# Fitting an antibody to a PEP-CTERM protein

The starting design is an antibody Fv whose loops rest against strands and loops of a PEP-CTERM protein-sorting domain-containing protein from Oxalicibacterium flavum. All structures and binding outcomes here are computer predictions rather than measurements.

Target, possibly one domain of the protein: MILAGVLAVSCVGAYAANYDVDLGSPSPNGTYSGVFGGTQSVAGAFEDTFTFTPAVSGWALGSLITTSLNAYDDIEFTSATLNGVPFSFGNQGGGQYGFTTVSFLEGPLVIKVFGIAGPALAVGSAMAAAYSGTLSISAVPEPETYAMMLAGLGVFGFMARRRRKNEEREKEGAEPAMA

Starting design: VH: DVQLQESGPSLVKPSQTLSLTCSVTGDSITRGVWSWIRKFPGNRLEYMGYVFLEDFTNYNPSLKSRISITRDTSKNQYYLDLNSVTTEDTATYYCANNYYGYWGQGTLVTVSA VL: DIVLTQSPATLSVTPGNSVSLSCRASQSVSKYLHWYQQKSHESPRLLIKYATKRASGIPSRFSGSGSGTDFTLSINSVETEDFGMYFCQQDFGQPWTFGGGTKLEIK

Predicted structure:
Amino acid sequence: MILAGVLAVSCVGAYAANYDVDLGSPSPNGTYSGVFGGTQSVAGAFEDTFTFTPAVSGWALGSLITTSLNAYDDIEFTSATLNGVPFSFGNQGGGQYGFTTVSFLEGPLVIKVFGIAGPALAVGSAMAAAYSGTLSISAVPEPETYAMMLAGLGVFGFMARRRRKNEEREKEGAEPAMA
Amino acid sequence: DVQLQESGPSLVKPSQTLSLTCSVTGDSITRGVWSWIRKFPGNRLEYMGYVFLEDFTNYNPSLKSRISITRDTSKNQYYLDLNSVTTEDTATYYCANNYYGYWGQGTLVTVSA
Amino acid sequence: DIVLTQSPATLSVTPGNSVSLSCRASQSVSKYLHWYQQKSHESPRLLIKYATKRASGIPSRFSGSGSGTDFTLSINSVETEDFGMYFCQQDFGQPWTFGGGTKLEIK
């Protein structure tokens, strides 16, 4: 069940799911990485939304992958974005994979995945398929922000206000499996 | 503050490999995006490629398998190798960190017999 | 590749006058468009990042506008030190690309 404001979902004729993904603590050099994924049990179009916490800004890379289990329990990606930055998809061994470009994105980071579950099945058929992806972020302070922190004085209030505004932007990426 | 410095040969013969080093101080190359960019005679700039995080690289397709960007985190250096050069690879080569907009001074590399 | 087309190729201006430089992308780059200045024998210098944000230390006479495909760099009251090459650059789509440049020269 989607949240009350999102149940208008039923008017779109596609399944919509929302996930919160915890990136945990960064590595010592300020990098985050996370794994996410979705499952589908009914054939048809779907839209999954992944929101990552904490809301960090930085250079981000997104990846997605499916693996077909058989001709029926399958997922086909139609599009995906990381804060509006598109994934480019290719095919590998009976499945799809995709990556974003590495982009500087302001948090919160959000991946939206659009696809079709069980494309060889009648819509509404029972099935079982999954996909996974990664998000990698190198959280690097903007030069302005960094310089102001070092300069010291009344800058803290300014940074808090800028940080909140920056968190409203819609661009992100995920860590590739090969990294 | 971040500083970048290119080093390497200024003259390379055709068919050889051009190898350049970027030495970075003031930040770690294990974070952010670290790039190689070149400027041809006539003021055309070309983004050659970059390294990100755990050795993720992206290369301009125009350079295909000729380019390799690698790094040595213990020295805080990253490297450009460009194989099978021709006179058309004559350019000023820059290393850069694009997030901060810091560029090295650039090094002119001439490819000539 | 996302092609960035800069116009005009050359812009002659008397110091004190204002100018605008255009950069048009072959497809949307959202706000991921940056402006660089390069004077003779110098490295490029970042002027504007993300279409509208001045980089640290850049005078307020420089400003940027636009999003998507159409971008403008404006220089109010051009000073003699402003003459040189101006490049736009996008980092929204791979490969990352530069425009062909606009030469700003004294009239």

H: and L: mark the antibody's heavy and light chains, and unprefixed residues belong to the target. Numbering is sequential along each chain.

H:F52 lies against W59, L61, V102 and S138, with H:V33, H:Y50, H:L53, H:F56 and H:Y99 covering the same patch and its surroundings. The light chain reaches V85, P86, T101 and F104. Each round mutates the template, meaning the best design so far.

## Round 1: H:T30Y

Q: H:T30, in CDR-H1, hydrogen-bonds to N29 through both backbone and side chain. What does tyrosine do here?

A: Predicted binding is about the same, and the template stays. Packing against N29 replaces the hydrogen bonds, the pose shifts, and L:Y32 and L:Y50 lose their contacts with F104.

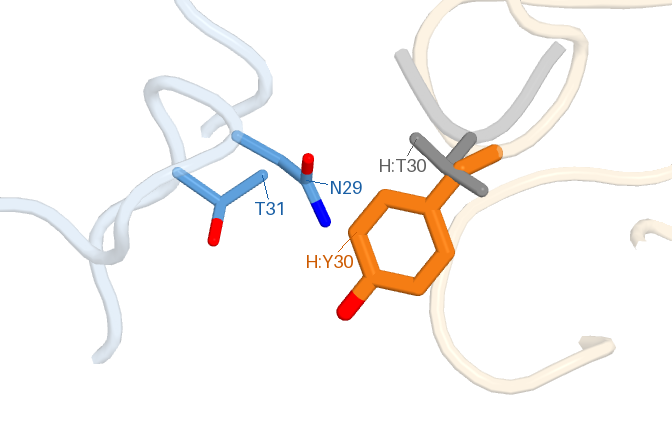
H:T30Y near N29 and T31, with the old side chain gray, the new one orange and target residues blue. Dashes in these pictures mark polar contacts in a single prediction; the text follows the consensus of the predictions, so the two can differ.

## Round 2: H:F52Y + H:L53F

Q: In CDR-H2, H:F52 covers W59, L61, V102 and S138, while H:L53 meets T31, S136 and S138. What if both grow?

A: The pair is expected to hurt badly. No reliable pose emerges. Crowding is a plausible cause, but neither mutation can be blamed alone.

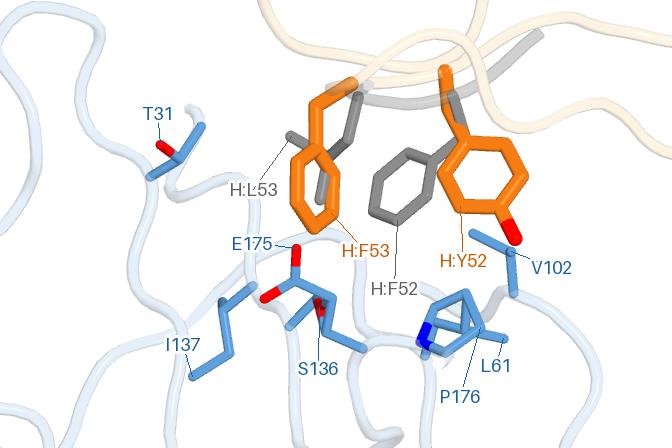
H:F52Y + H:L53F laid onto the earlier pose, near T31, L61, V102 and S136.

## Round 3: H:F56M

Q: H:F56, also in CDR-H2, rests on L61 and V102. How does methionine compare?

A: It is expected to hurt greatly, and the antibody can no longer be placed with confidence. Both side chains are hydrophobic, so the ring's flat, rigid shape may be what matters.

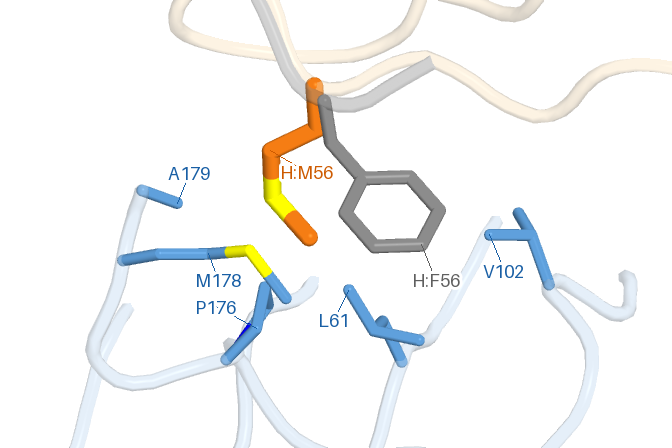
H:F56M laid onto the earlier pose, near L61 and V102.

## Round 4: L:Q94L + L:P95Y

Q: In CDR-L3, L:Q94 touches and hydrogen-bonds to T101, while L:P95 has no consistent target contact. What do leucine and tyrosine bring?

A: Together they are expected to help, and both enter the template. In a shifted pose, L:L94 makes a backbone hydrogen bond to T101 and L:D91 gains one to S103, while L:Y95 finds no lasting partner. H:Y99 stops packing against P141, and L:Y32 loses its bond to F104. Replacing proline may let the loop settle differently, though the mutations are not separated here.

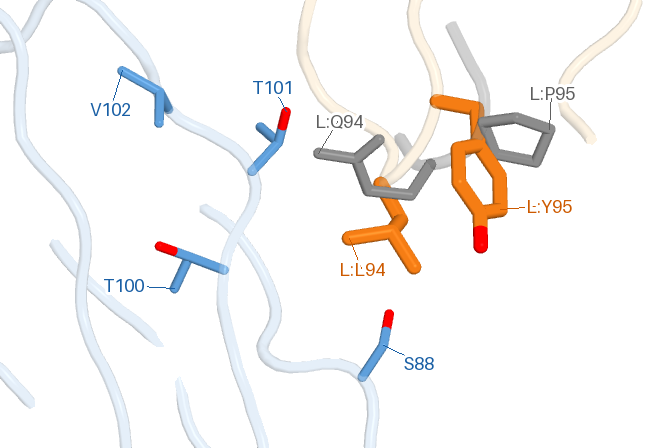
L:Q94L + L:P95Y near S88, T100, T101 and V102.

## Round 5: L:W96Y

Q: Next along CDR-L3, L:W96 hydrogen-bonds to T101. What happens with a smaller aromatic residue?

A: Tyrosine is expected to help and is carried forward. The pose shifts, with L:Y96 lying against T101 and hydrogen-bonding to the V102 backbone. It probably has a suitable reach to combine ring packing with a polar contact.

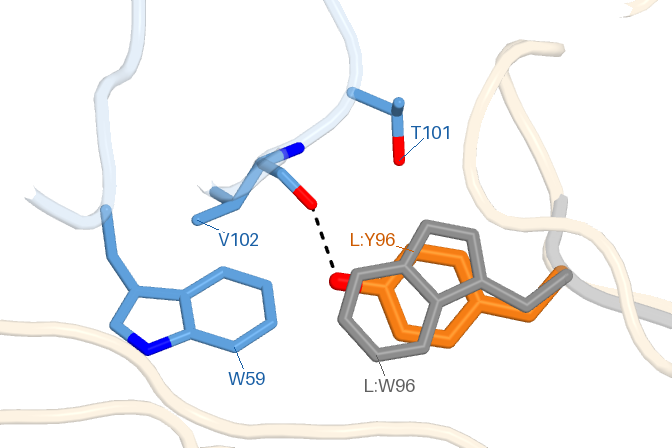
L:W96Y near W59, T101 and V102.

## Round 6: L:Y96Q

Q: L:Y96 now engages T101 and the V102 backbone. How does glutamine, another hydrogen-bonding residue, fare?

A: It is expected to hurt, so tyrosine stays. Glutamine only grazes T101 and V102, and H:Y50 loses a hydrogen bond to T101, although H:Y100 gains contact with V140. A flexible polar chain seems unable to fill the ring's place.

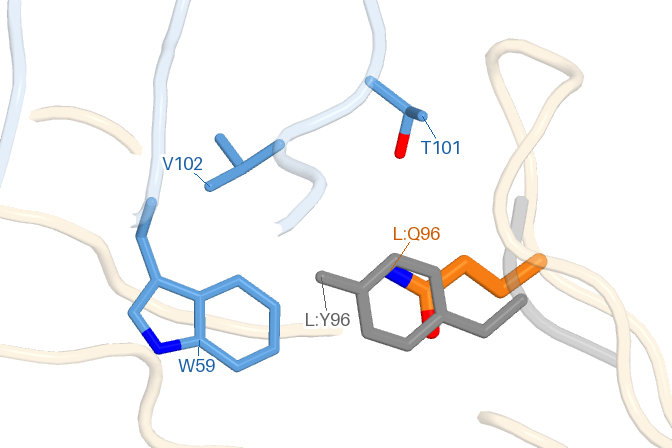
L:Y96Q near W59, T101 and V102.

## Round 7: H:R31F

Q: H:R31, in CDR-H1, only brushes N29 and S138. What does phenylalanine change?

A: This mutation is expected to hurt. The ring settles against N29 and the pose shifts. A hydrophobic group may be a poor match for this polar spot.

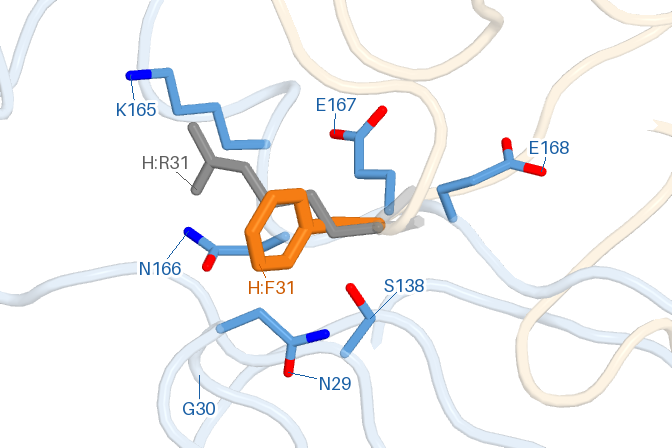
H:R31F near N29, G30 and S138, with the old binder laid onto the new pose.

## Round 8: L:L94Q

Q: In the current template, L:L94 touches S88 and makes a backbone hydrogen bond to T101. What if glutamine returns?

A: Little change in binding is expected, and leucine stays. Glutamine keeps the S88 contact but lacks the T101 bond. This hints that L:P95Y mattered in round 4, though L:W96Y has since altered the setting.

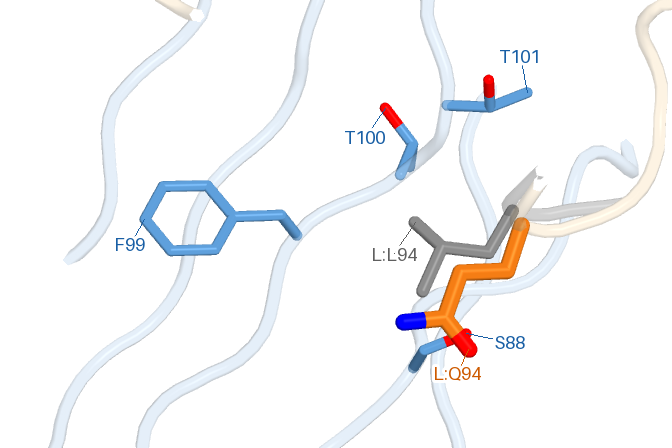
L:L94Q near S88, F99, T100 and T101.

## Round 9: H:L53S + H:Y99I

Q: H:L53 lies against T31 and S136, and H:Y99, in CDR-H3, against W59, F104 and V140. What if both shrink?

A: The combination is expected to hurt. The pose shifts, serine scarcely reaches T31, and isoleucine keeps W59 and F104 but loses V140. Reduced packing at either site could be responsible.

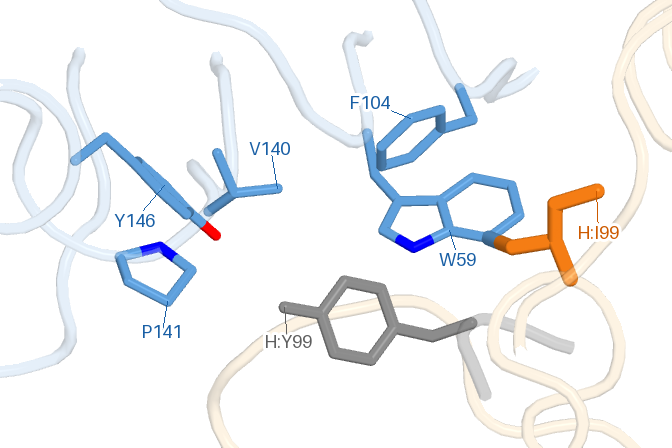
H:Y99I near W59, F104, V140 and P141.

## Round 10: H:Y50H + H:F52L

Q: H:Y50, in CDR-H2, touches V102 and hydrogen-bonds to its backbone and to T101. H:F52 still covers W59, L61, V102 and S138. How do histidine and leucine compare?

A: They are expected to hurt severely, and the prediction yields no dependable pose. The smaller side chains may leave this largely hydrophobic patch underfilled, but their separate effects are unknown.

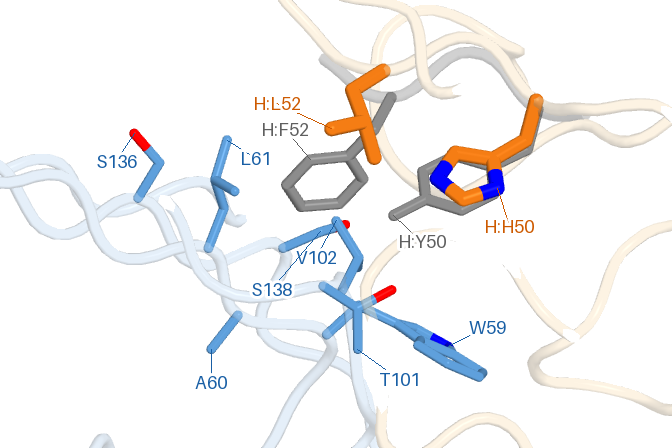
H:Y50H + H:F52L laid onto the earlier pose, near W59, L61, T101 and V102.

## Round 11: L:D91V

Q: L:D91, in CDR-L3, makes a backbone hydrogen bond to S103. What follows from swapping its acidic side chain for valine?

A: The swap is expected to hurt. The backbone bond survives and L:Y32 gains a bond to the N83 backbone, so the contacts do not explain the loss.

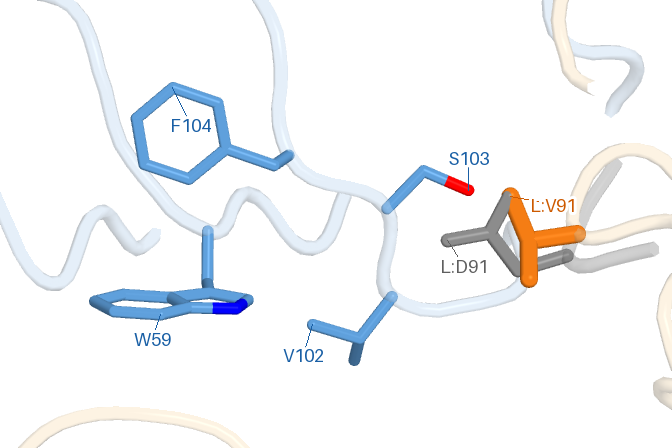
L:D91V near W59, V102, S103 and F104.

## Round 12: H:R31N

Q: H:R31 remains in glancing contact with N29 and S138. What does asparagine do?

A: It is expected to be roughly neutral and is not kept. Asparagine hydrogen-bonds to S138 and the N29 backbone, and H:Y100 reaches V140. The new bonds may merely repay the cost of displacing water.

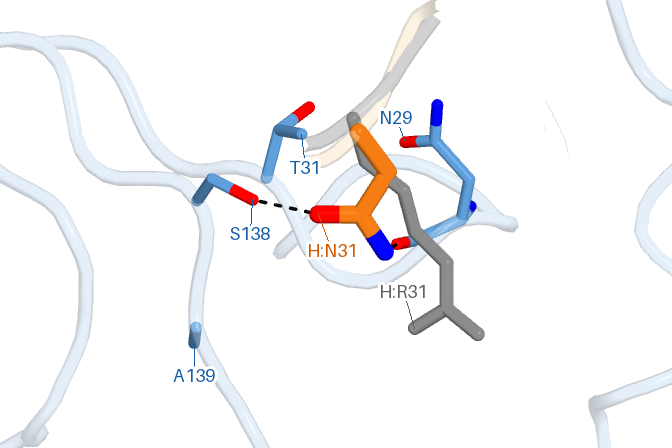
H:R31N near N29, T31 and S138, with the old binder laid onto the new pose.

## Round 13: L:R54S

Q: L:R54, in CDR-L2, has no persistent contact with the target. What happens with serine?

A: Predicted binding hardly moves, leaving the template unchanged. The pose shifts, but serine finds no regular partner either, which probably explains the indifference.

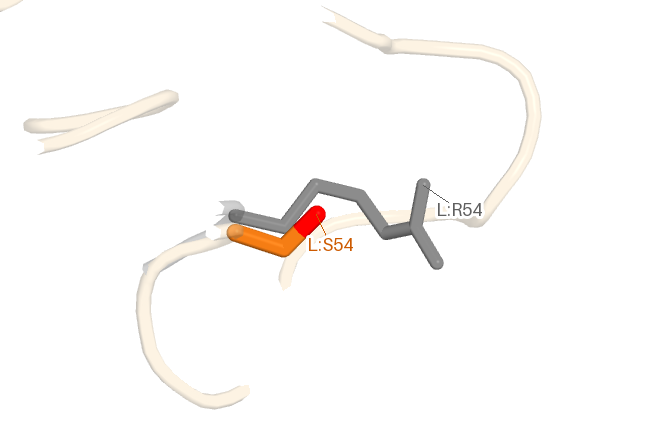
L:R54S, with no target residue close enough to draw.

## Round 14: L:D91I

Q: L:D91 still holds its backbone bond to S103. How does isoleucine fare there?

A: It is expected to hurt greatly, more than valine. Again the bond persists and the contacts offer no explanation. Branched hydrophobic side chains might strain the loop, or the aspartate's charge might matter.

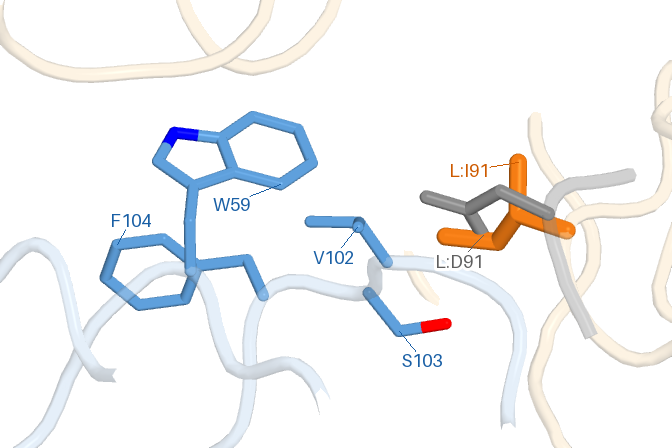
L:D91I near W59, V102, S103 and F104.

## Round 15: L:D91R

Q: What if L:D91, the backbone partner of S103, becomes a long, positively charged arginine?

A: Arginine is expected to hurt badly, and no trustworthy pose is found. Taken with valine and isoleucine, this suggests a preference for a compact acidic residue, without separating shape from charge.

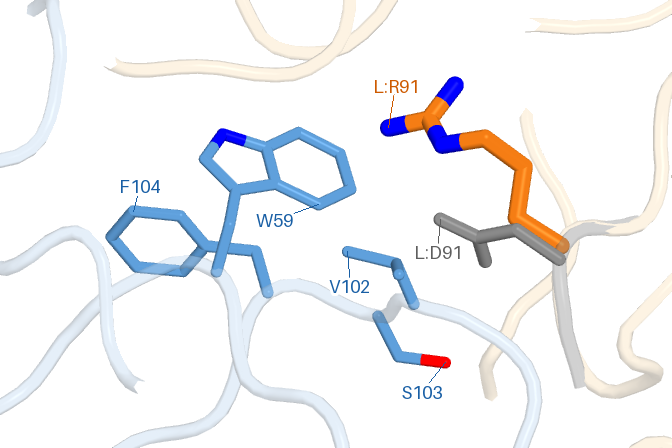
L:D91R laid onto the earlier pose, near W59, V102, S103 and F104.

## Round 16: H:N58D

Q: H:N58, in CDR-H2, skims T101. What does a similarly shaped but negative aspartate do?

A: It is expected to hurt. Aspartate also skims T101, but L:Y96 stops packing against that residue. The added charge may unsettle the region where both antibody chains meet the target.

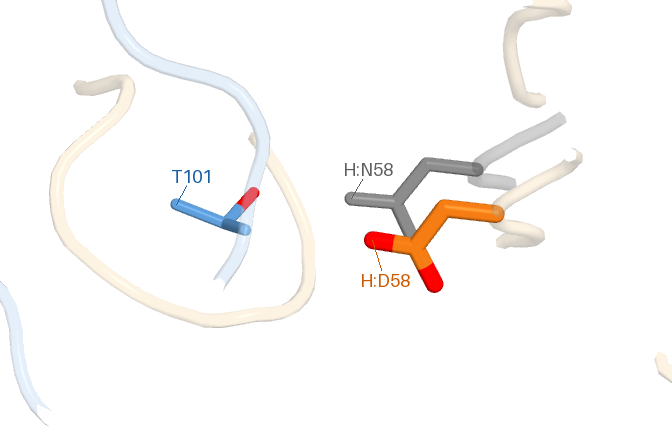
H:N58D near T101.

## The final design

The best design is the template from round 5, carrying L:Q94L + L:P95Y + L:W96Y. It is predicted to bind far better than the start, with moderate confidence in the modelled interface.

Final design: VH: DVQLQESGPSLVKPSQTLSLTCSVTGDSITRGVWSWIRKFPGNRLEYMGYVFLEDFTNYNPSLKSRISITRDTSKNQYYLDLNSVTTEDTATYYCANNYYGYWGQGTLVTVSA VL: DIVLTQSPATLSVTPGNSVSLSCRASQSVSKYLHWYQQKSHESPRLLIKYATKRASGIPSRFSGSGSGTDFTLSINSVETEDFGMYFCQQDFGLYYTFGGGTKLEIK

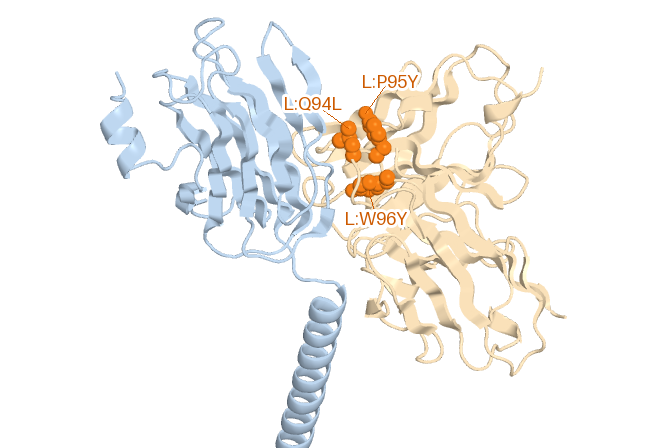
The final complex, with the target pale blue, the binder pale orange and side chains that differ from the start as orange spheres.

## What this target wants

The predictions favor aromatic cover over W59, L61 and V102, supplied by H:Y50, H:F52 and H:F56. H:L53 extends the packing to T31 and S136, and H:Y99 to F104 and V140. Of these, only H:F56 is tested alone, so the case for the others rests on paired mutations.

Along T101, V102 and S103, the predictions favor a CDR-L3 that forms hydrogen bonds involving backbone atoms, with aspartate at L:91 and tyrosine at L:96. L:94 accepts leucine or glutamine, and L:Y95 may contribute through loop shape.

They argue against resizing the heavy-chain packing residues in the ways tried, and against branched hydrophobic or positive residues at L:91, glutamine at L:96, phenylalanine at H:31 and aspartate at H:58. New contacts around N29 bring no predicted gain, so an extra hydrogen bond alone is not a reason to keep a mutation.